Scientist: The target is the CheB-type methylesterase domain of FrzG from Myxococcus xanthus: PYPLVAIAASLGGPKAVAQVLRMIPRAFPAPIAYCQHISDGFTEGLAHWLSNETALRVLEAEHDVLMAPGTVYIAPSGSHLLVRPEGRLELDAGPALRGFRPSCDMLLTSAGESFGPRCIGVILTGMGRDGARGLKEIRERGGRTIAQDEASSVVWGMPREAVLMGAAHEVLPLSRIGAALMQWVDVC

The starting design is a 68-residue minibinder: MSLDEIIEKKVKELDEKYKKEGYDMVSEVEIMPVKKDGKDYYLVNINLILLDKDGNIKDYENYWMRID

Here is the predicted structure of the unmutated complex.
Amino acid sequence: PYPLVAIAASLGGPKAVAQVLRMIPRAFPAPIAYCQHISDGFTEGLAHWLSNETALRVLEAEHDVLMAPGTVYIAPSGSHLLVRPEGRLELDAGPALRGFRPSCDMLLTSAGESFGPRCIGVILTGMGRDGARGLKEIRERGGRTIAQDEASSVVWGMPREAVLMGAAHEVLPLSRIGAALMQWVDVC
Amino acid sequence: MSLDEIIEKKVKELDEKYKKEGYDMVSEVEIMPVKKDGKDYYLVNINLILLDKDGNIKDYENYWMRID
Repeated sequence: PYPLVAIAASLGGPKAVAQVLRMIPRAFPAPIAYCQHISDGFTEGLAHWLSNETALRVLEAEHDVLMAPGTVYIAPSGSHLLVRPEGRLELDAGPALRGFRPSCDMLLTSAGESFGPRCIGVILTGMGRDGARGLKEIRERGGRTIAQDEASSVVWGMPREAVLMGAAHEVLPLSRIGAALMQWVDVC
Repeated sequence: MSLDEIIEKKVKELDEKYKKEGYDMVSEVEIMPVKKDGKDYYLVNINLILLDKDGNIKDYENYWMRID
């Protein structure tokens, strides 16, 4: 089975994610699951925009779909995106977690649970702490983890919370995260 | 109205809203042109940093909009 990259972002996230993905070729040997804190109704537009910024396919995630390498799956409005064993995606219309649906913590935690050492977690610019616990879960299950550094973050919140709880293997400037993903996916 | 005028109007509205709540506001606008099968539009995110009277950051907000 392929490794998995799971990305969490909030305020400042769309442009940050685009910069990371710009370095990643279409033949990338892993799927990418991506949760962006975003107002209801805007995830389709985000997916379309991001499709023009990267060589990867970018789709809104659908329930009960098996992920494929070289494709980015964005958590849709109104549901939590969960990664299940064998790379099956699940949409959960349950309640918001601490005000967030989709929740970055739910994506990252489920990714770590399902992929363990094959999971690479990334937490990027954003306010609050959603995603920090999930990133730690990835690390605790043997996955590798990256937090965006302060200098390159629009908001040094979510990545700071991850750093403070010991969730991040690496703290990197945004410009280096794509290269790190390329290196790590080869050794998972 | 032009894209810039629409965005400027919304920023002013948000600035007035938060000023009534006791905040000064600093904004950064992300404009994301979307091209889909001849249906071009703009996805816009207005990132807001809310400051108290002393200039300390008290909160962050954002506002998403679509402009056809």

Where do they meet?

Colleague: Three binder strands face a site built from target helices, including P14, K15, F42, H48 and W49, and target loops, including L11, G12, H37, I38 and M127. The structures are computed, and every effect on binding is a call from a prediction model, with nothing measured. Each candidate is compared with the incumbent, the best design so far.

Scientist: The first candidate has E28N and N62F. E28, on strand 1, grazes target V154, and N62, on strand 3, has no steady contact. Is it expected to keep, gain or lose binding?

Colleague: It is likely to gain, and becomes the incumbent. N28 still grazes V154, while F62 rests against target H37, I38 and M127. The ring plausibly covers greasy surface that asparagine leaves open, though neither swap is tested alone.

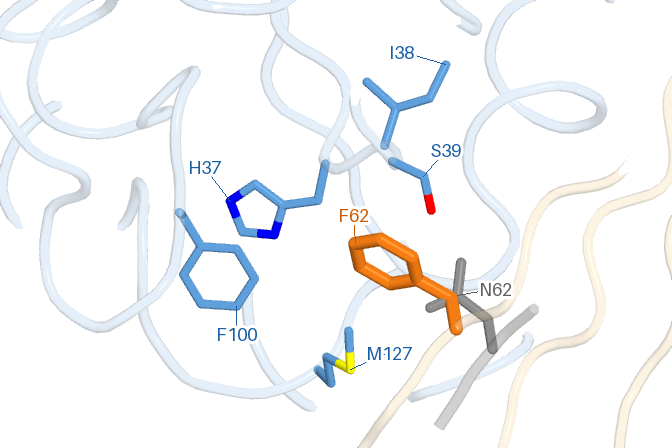
N62F beside target H37, I38 and M127, with the old side chain gray, the new one orange and target residues blue. Here and below, any dashes link polar atoms that lie close in one sampled model; the text counts only contacts that most of the models share.

Scientist: L43, on strand 2, touches target F42 and G45, and W64, on strand 3, covers target P14, I38, S39 and F42. Would L43Y with W64L lose grip?

Colleague: Yes, the predicted grip loosens greatly, and no reliable pose emerges. Tyrosine may crowd the helix, or leucine may leave too much of the tryptophan's patch bare.

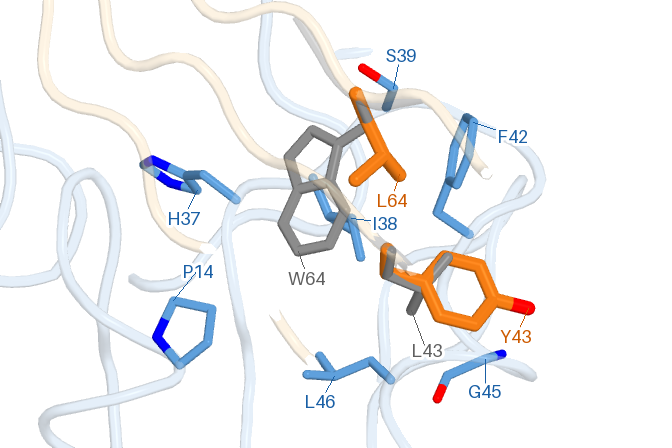
L43Y and W64L with target P14, I38, F42 and G45.

Scientist: How does L43I alone look, at that same contact with target F42 and G45?

Colleague: Very poor in the prediction, with no dependable placement. Isoleucine is just as greasy but branches closer to the backbone, so shape probably matters here.

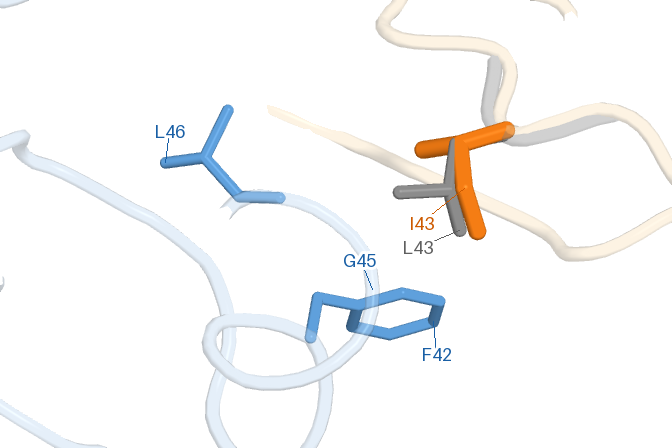
L43I with target F42, G45 and L46.

Scientist: On strand 1, M32 lies against target W49 and P33 brushes it. What is expected of M32K with P33Y?

Colleague: A large likely loss, with the binding geometry uncertain. Lysine puts a charge where methionine offers a nonpolar partner for the ring, but replacing proline could also alter the strand.

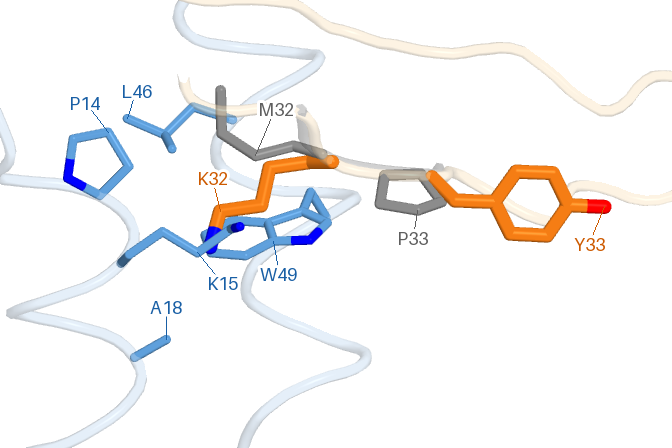
M32K and P33Y with target P14, K15 and W49.

Scientist: I31, on strand 1, only skims target K15, while W64 spans target P14, I38, S39 and F42. Would I31Q with W64T loosen the hold?

Colleague: Yes, sharply, by prediction, and the model cannot place the binder with confidence. Threonine is probably too small for that patch, although I31Q may contribute.

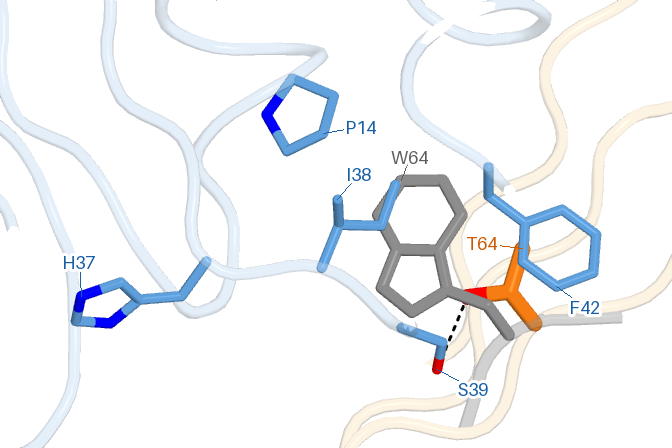
W64T with target P14, I38, S39 and F42.

Scientist: How do E30Q and V34I look? Both are on strand 1. E30 touches target G12 and K15 and hydrogen bonds to the K15 backbone, and V34 touches target W49.

Colleague: Poor: modelled binding falls steeply and no trustworthy pose remains. One swap removes a charge and the other adds a methyl group, and this pair cannot separate them.

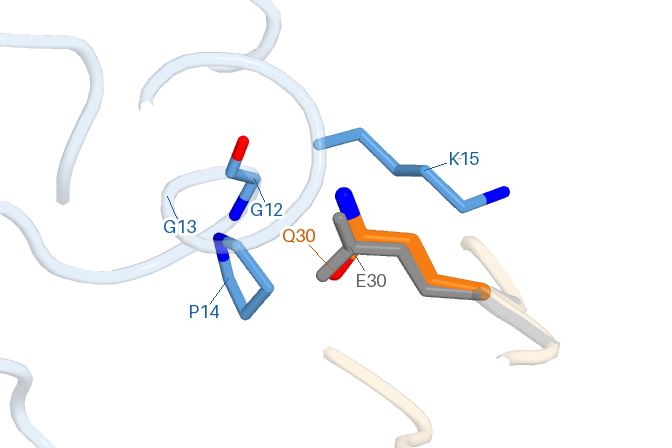
E30Q with target G12, P14 and K15.

Scientist: Y60, on strand 3, contacts target L11, M127 and V155, and W64 sits on the patch around target I38 and F42. Should Y60F with W64Y keep, gain or lose binding?

Colleague: It is likely to lose, and the pose changes. F60 now meets target P14, I38, L46 and W49, with a backbone hydrogen bond to K15, while Y64 has no lasting contact. Staying aromatic at both positions seems insufficient to preserve the arrangement.

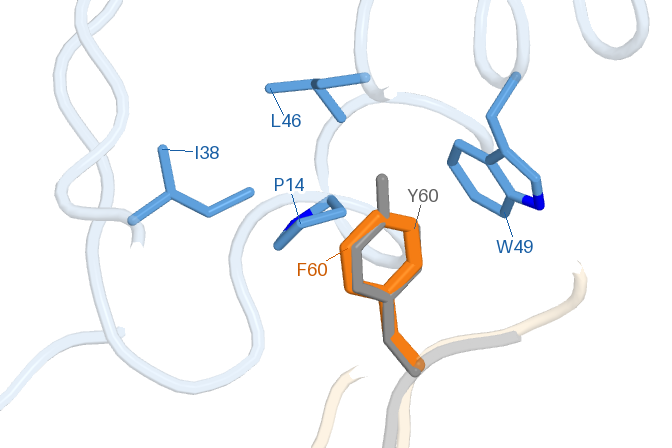
Y60F with target P14, I38, L46 and W49.

Scientist: Would E30Q by itself, at the contact with target G12 and K15, cost any grip?

Colleague: Yes, a great deal in the prediction, with no settled pose, so it needs no help from V34I. Glutamine is nearly the same size, which suggests the charge matters. A carboxylate suits both a backbone NH and a nearby lysine.

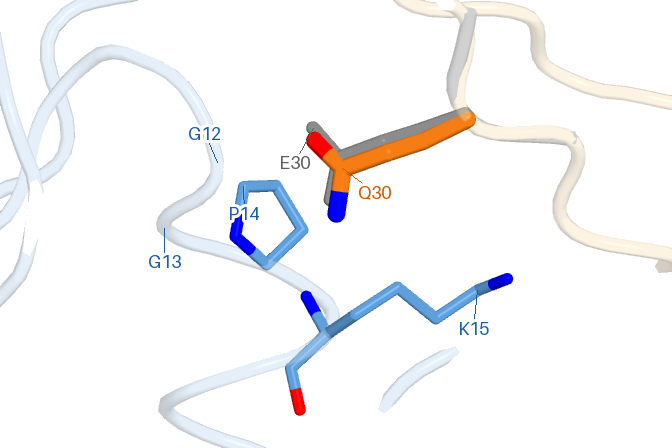
E30Q beside target G12, G13, P14 and K15.

Scientist: On strand 1, P33 brushes target W49 and K36 leans on target H48. How does P33L with K36G look?

Colleague: Poor; predicted binding deteriorates. L33 still only brushes W49, and G36 has no steady contact. Losing the side chain against H48 is a plausible cause, though the proline goes too.

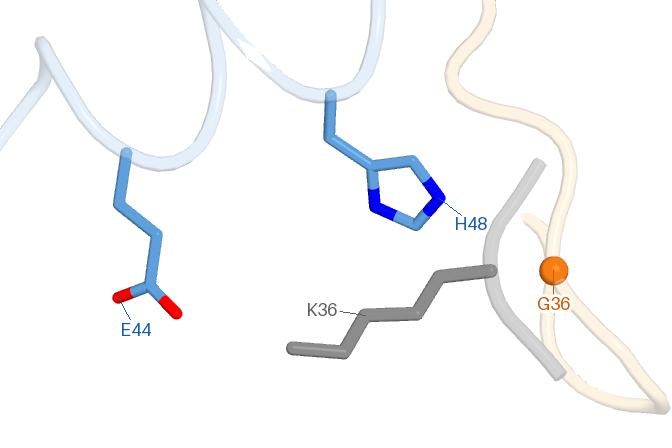
K36G with target E44 and H48.

Scientist: Take K36M with N47D. K36 has that contact with target H48, and N47, on strand 2, touches target L11. What is expected?

Colleague: A likely gain, and this becomes the incumbent, on top of E28N and N62F. M36 keeps the H48 contact. D47 keeps L11 and adds a hydrogen bond to the target G12 backbone. Aspartate is a good acceptor for a loop's NH, but the credit may be shared.

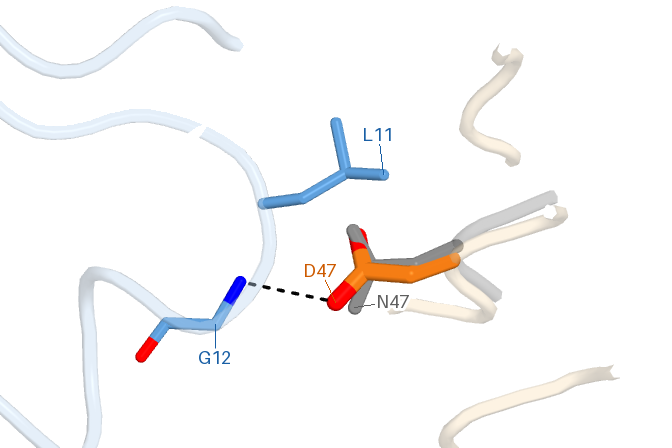
N47D with target L11 and G12.

Scientist: With M36 on target H48 and D47 at target L11 and G12, would M36S with D47Y lose grip?

Colleague: Yes, the computed grip is far looser and the pose unresolved. Serine may be too short to reach H48, and tyrosine replaces a compact acceptor with a bulky ring.

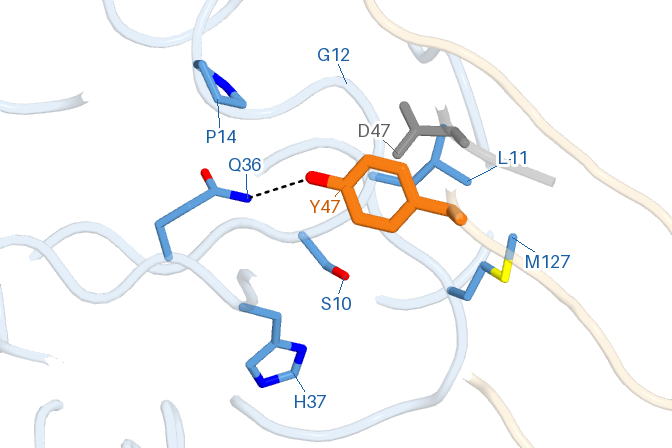
D47Y with target L11, G12 and H37.

Scientist: How does W64V with M65I look? W64 covers target P14, I38, S39 and F42, and its strand neighbor M65 just reaches F42.

Colleague: Very poor, as modelled. The binder takes a different pose, with V64 on target L11 and V154 and I65 making no stable contact. Every candidate replacing W64 has fared worse, suggesting that its broad ring anchors the pose, though each carries a second swap.

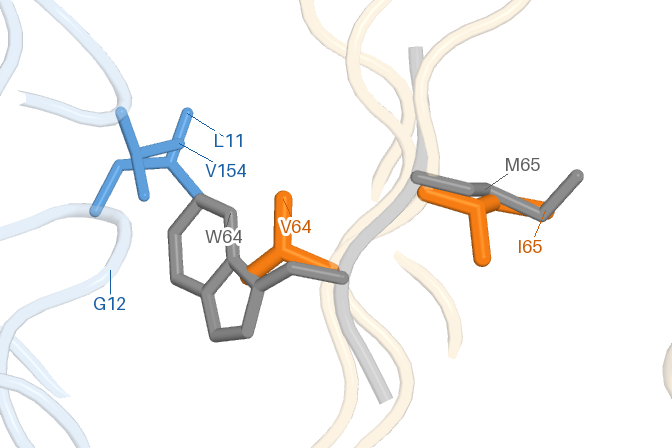
W64V and M65I with target L11, G12 and V154.

Scientist: Y60 rests on target L11, M127 and V155. Is Y60P expected to keep, gain or lose binding?

Colleague: It is likely to lose. P60 touches only M127. Binder I49 picks up M127, and binder F62 gains L11 but leaves I38. Proline probably covers too little, and it lacks the backbone NH that strands use for pairing.

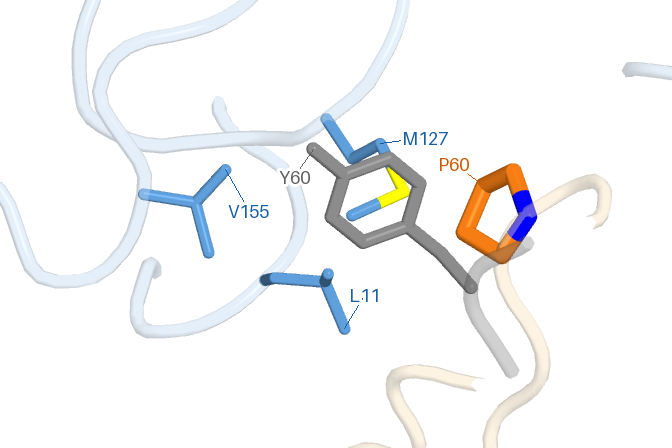
Y60P with target L11, M127 and V155.

Scientist: Would Y60L, at those same three target residues, weaken the grip?

Colleague: Yes, the predicted loss is large. L60 retains L11 and M127, binder I49 gains M127, and binder F62 again leaves I38. Greasiness alone seems insufficient, but the contacts do not explain why leucine fares worse than proline.

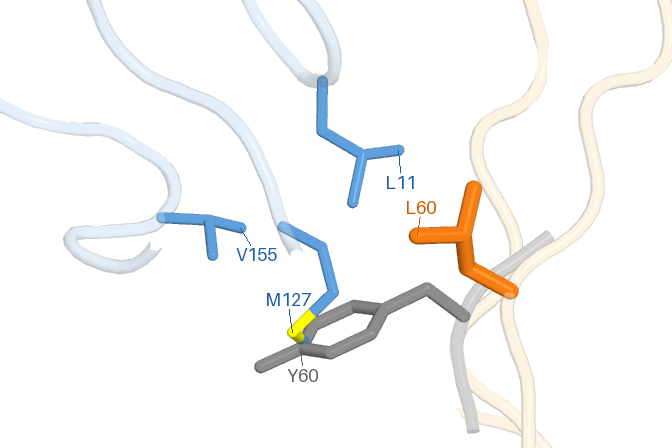
Y60L with target L11, M127 and V155.

Scientist: M32 now touches target P14 and W49. How does M32L look?

Colleague: Poor; computed binding declines. L32 keeps both and adds K15, and binder F62 gains target L11. However, binder E30 stops packing against P14 and K15, and binder I31 loses its backbone hydrogen bond to K15. The branched side chain may nudge the strand out of position.

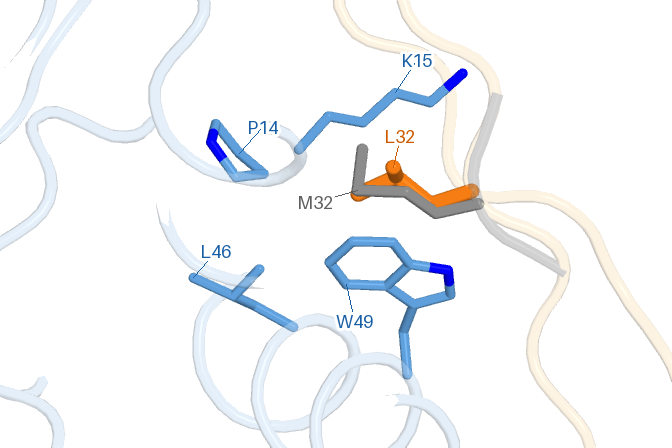
M32L with target P14, K15 and W49.

Scientist: L43 contacts target F42, G45 and L46, and F62 contacts target H37, I38, S39 and M127. What is expected of L43F with F62M?

Colleague: A likely loss. F43 misses L46, and M62 touches just L11 and H37. Binder V34 and M36 gain target H48 and E44 respectively, but binder N28 leaves V154 and the I31 hydrogen bond to K15 goes. Either swap could be shifting the sheet.

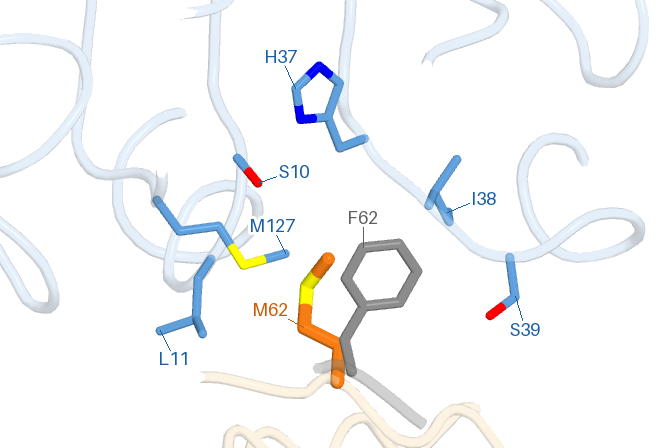
F62M with target L11, H37, I38 and M127.

Scientist: If Y60W were made, at the contact with target L11, M127 and V155, would the binder lose grip?

Colleague: No, its predicted grip tightens, and it becomes the incumbent. W60 keeps L11 and M127 and trades V155 for F100. Binder I49 gains M127, but it also does so with proline and leucine at 60, so the larger ring reaching F100 is the likelier explanation.

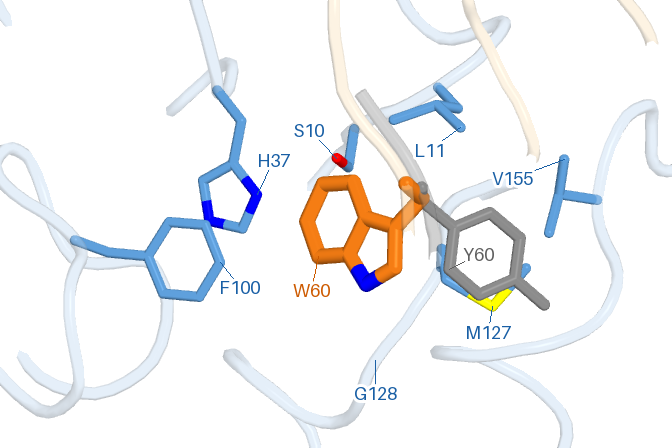
Y60W with target L11, F100, M127 and V155.

Scientist: Which design comes out best overall?

Colleague: That one, carrying E28N, K36M, N47D, Y60W and N62F. Its interface is confidently modelled, and its predicted binding is far better than the starting design's: MSLDEIIEKKVKELDEKYKKEGYDMVSNVEIMPVKMDGKDYYLVNIDLILLDKDGNIKDWEFYWMRID

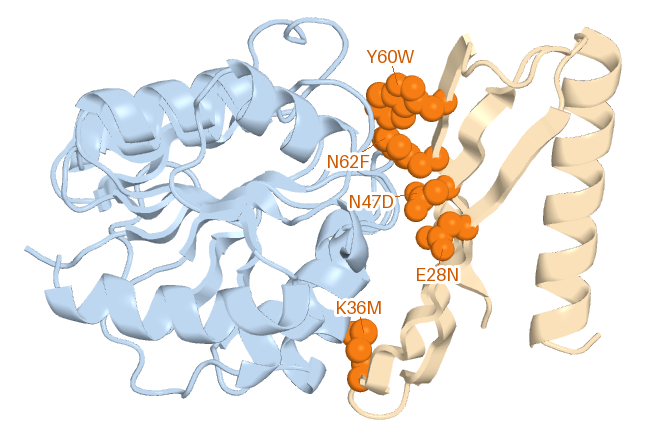
The final complex, with the target pale blue, the binder pale orange and side chains that differ from the start as orange spheres.

Scientist: So what does this target want from a binder?

Colleague: The predictions favor large aromatics along strand 3: W60 against target L11, F100 and M127, F62 against H37 and I38, and W64 across P14, I38, S39 and F42. They favor acids near the target backbone, with E30 bonding to K15 and D47 to G12. Along the helices, they favor L43 against F42, G45 and L46, M32 against P14 and W49, and a long side chain such as M36 against H48. The evidence is firmest at 30, 32, 43 and 60, where swaps are tested singly.

They argue against shrinking the aromatics, neutralizing E30, putting bulk at 47 or trimming 36. They also warn against assuming that similar residues are interchangeable, since isoleucine at 43 and leucine at 32 both lower predicted binding.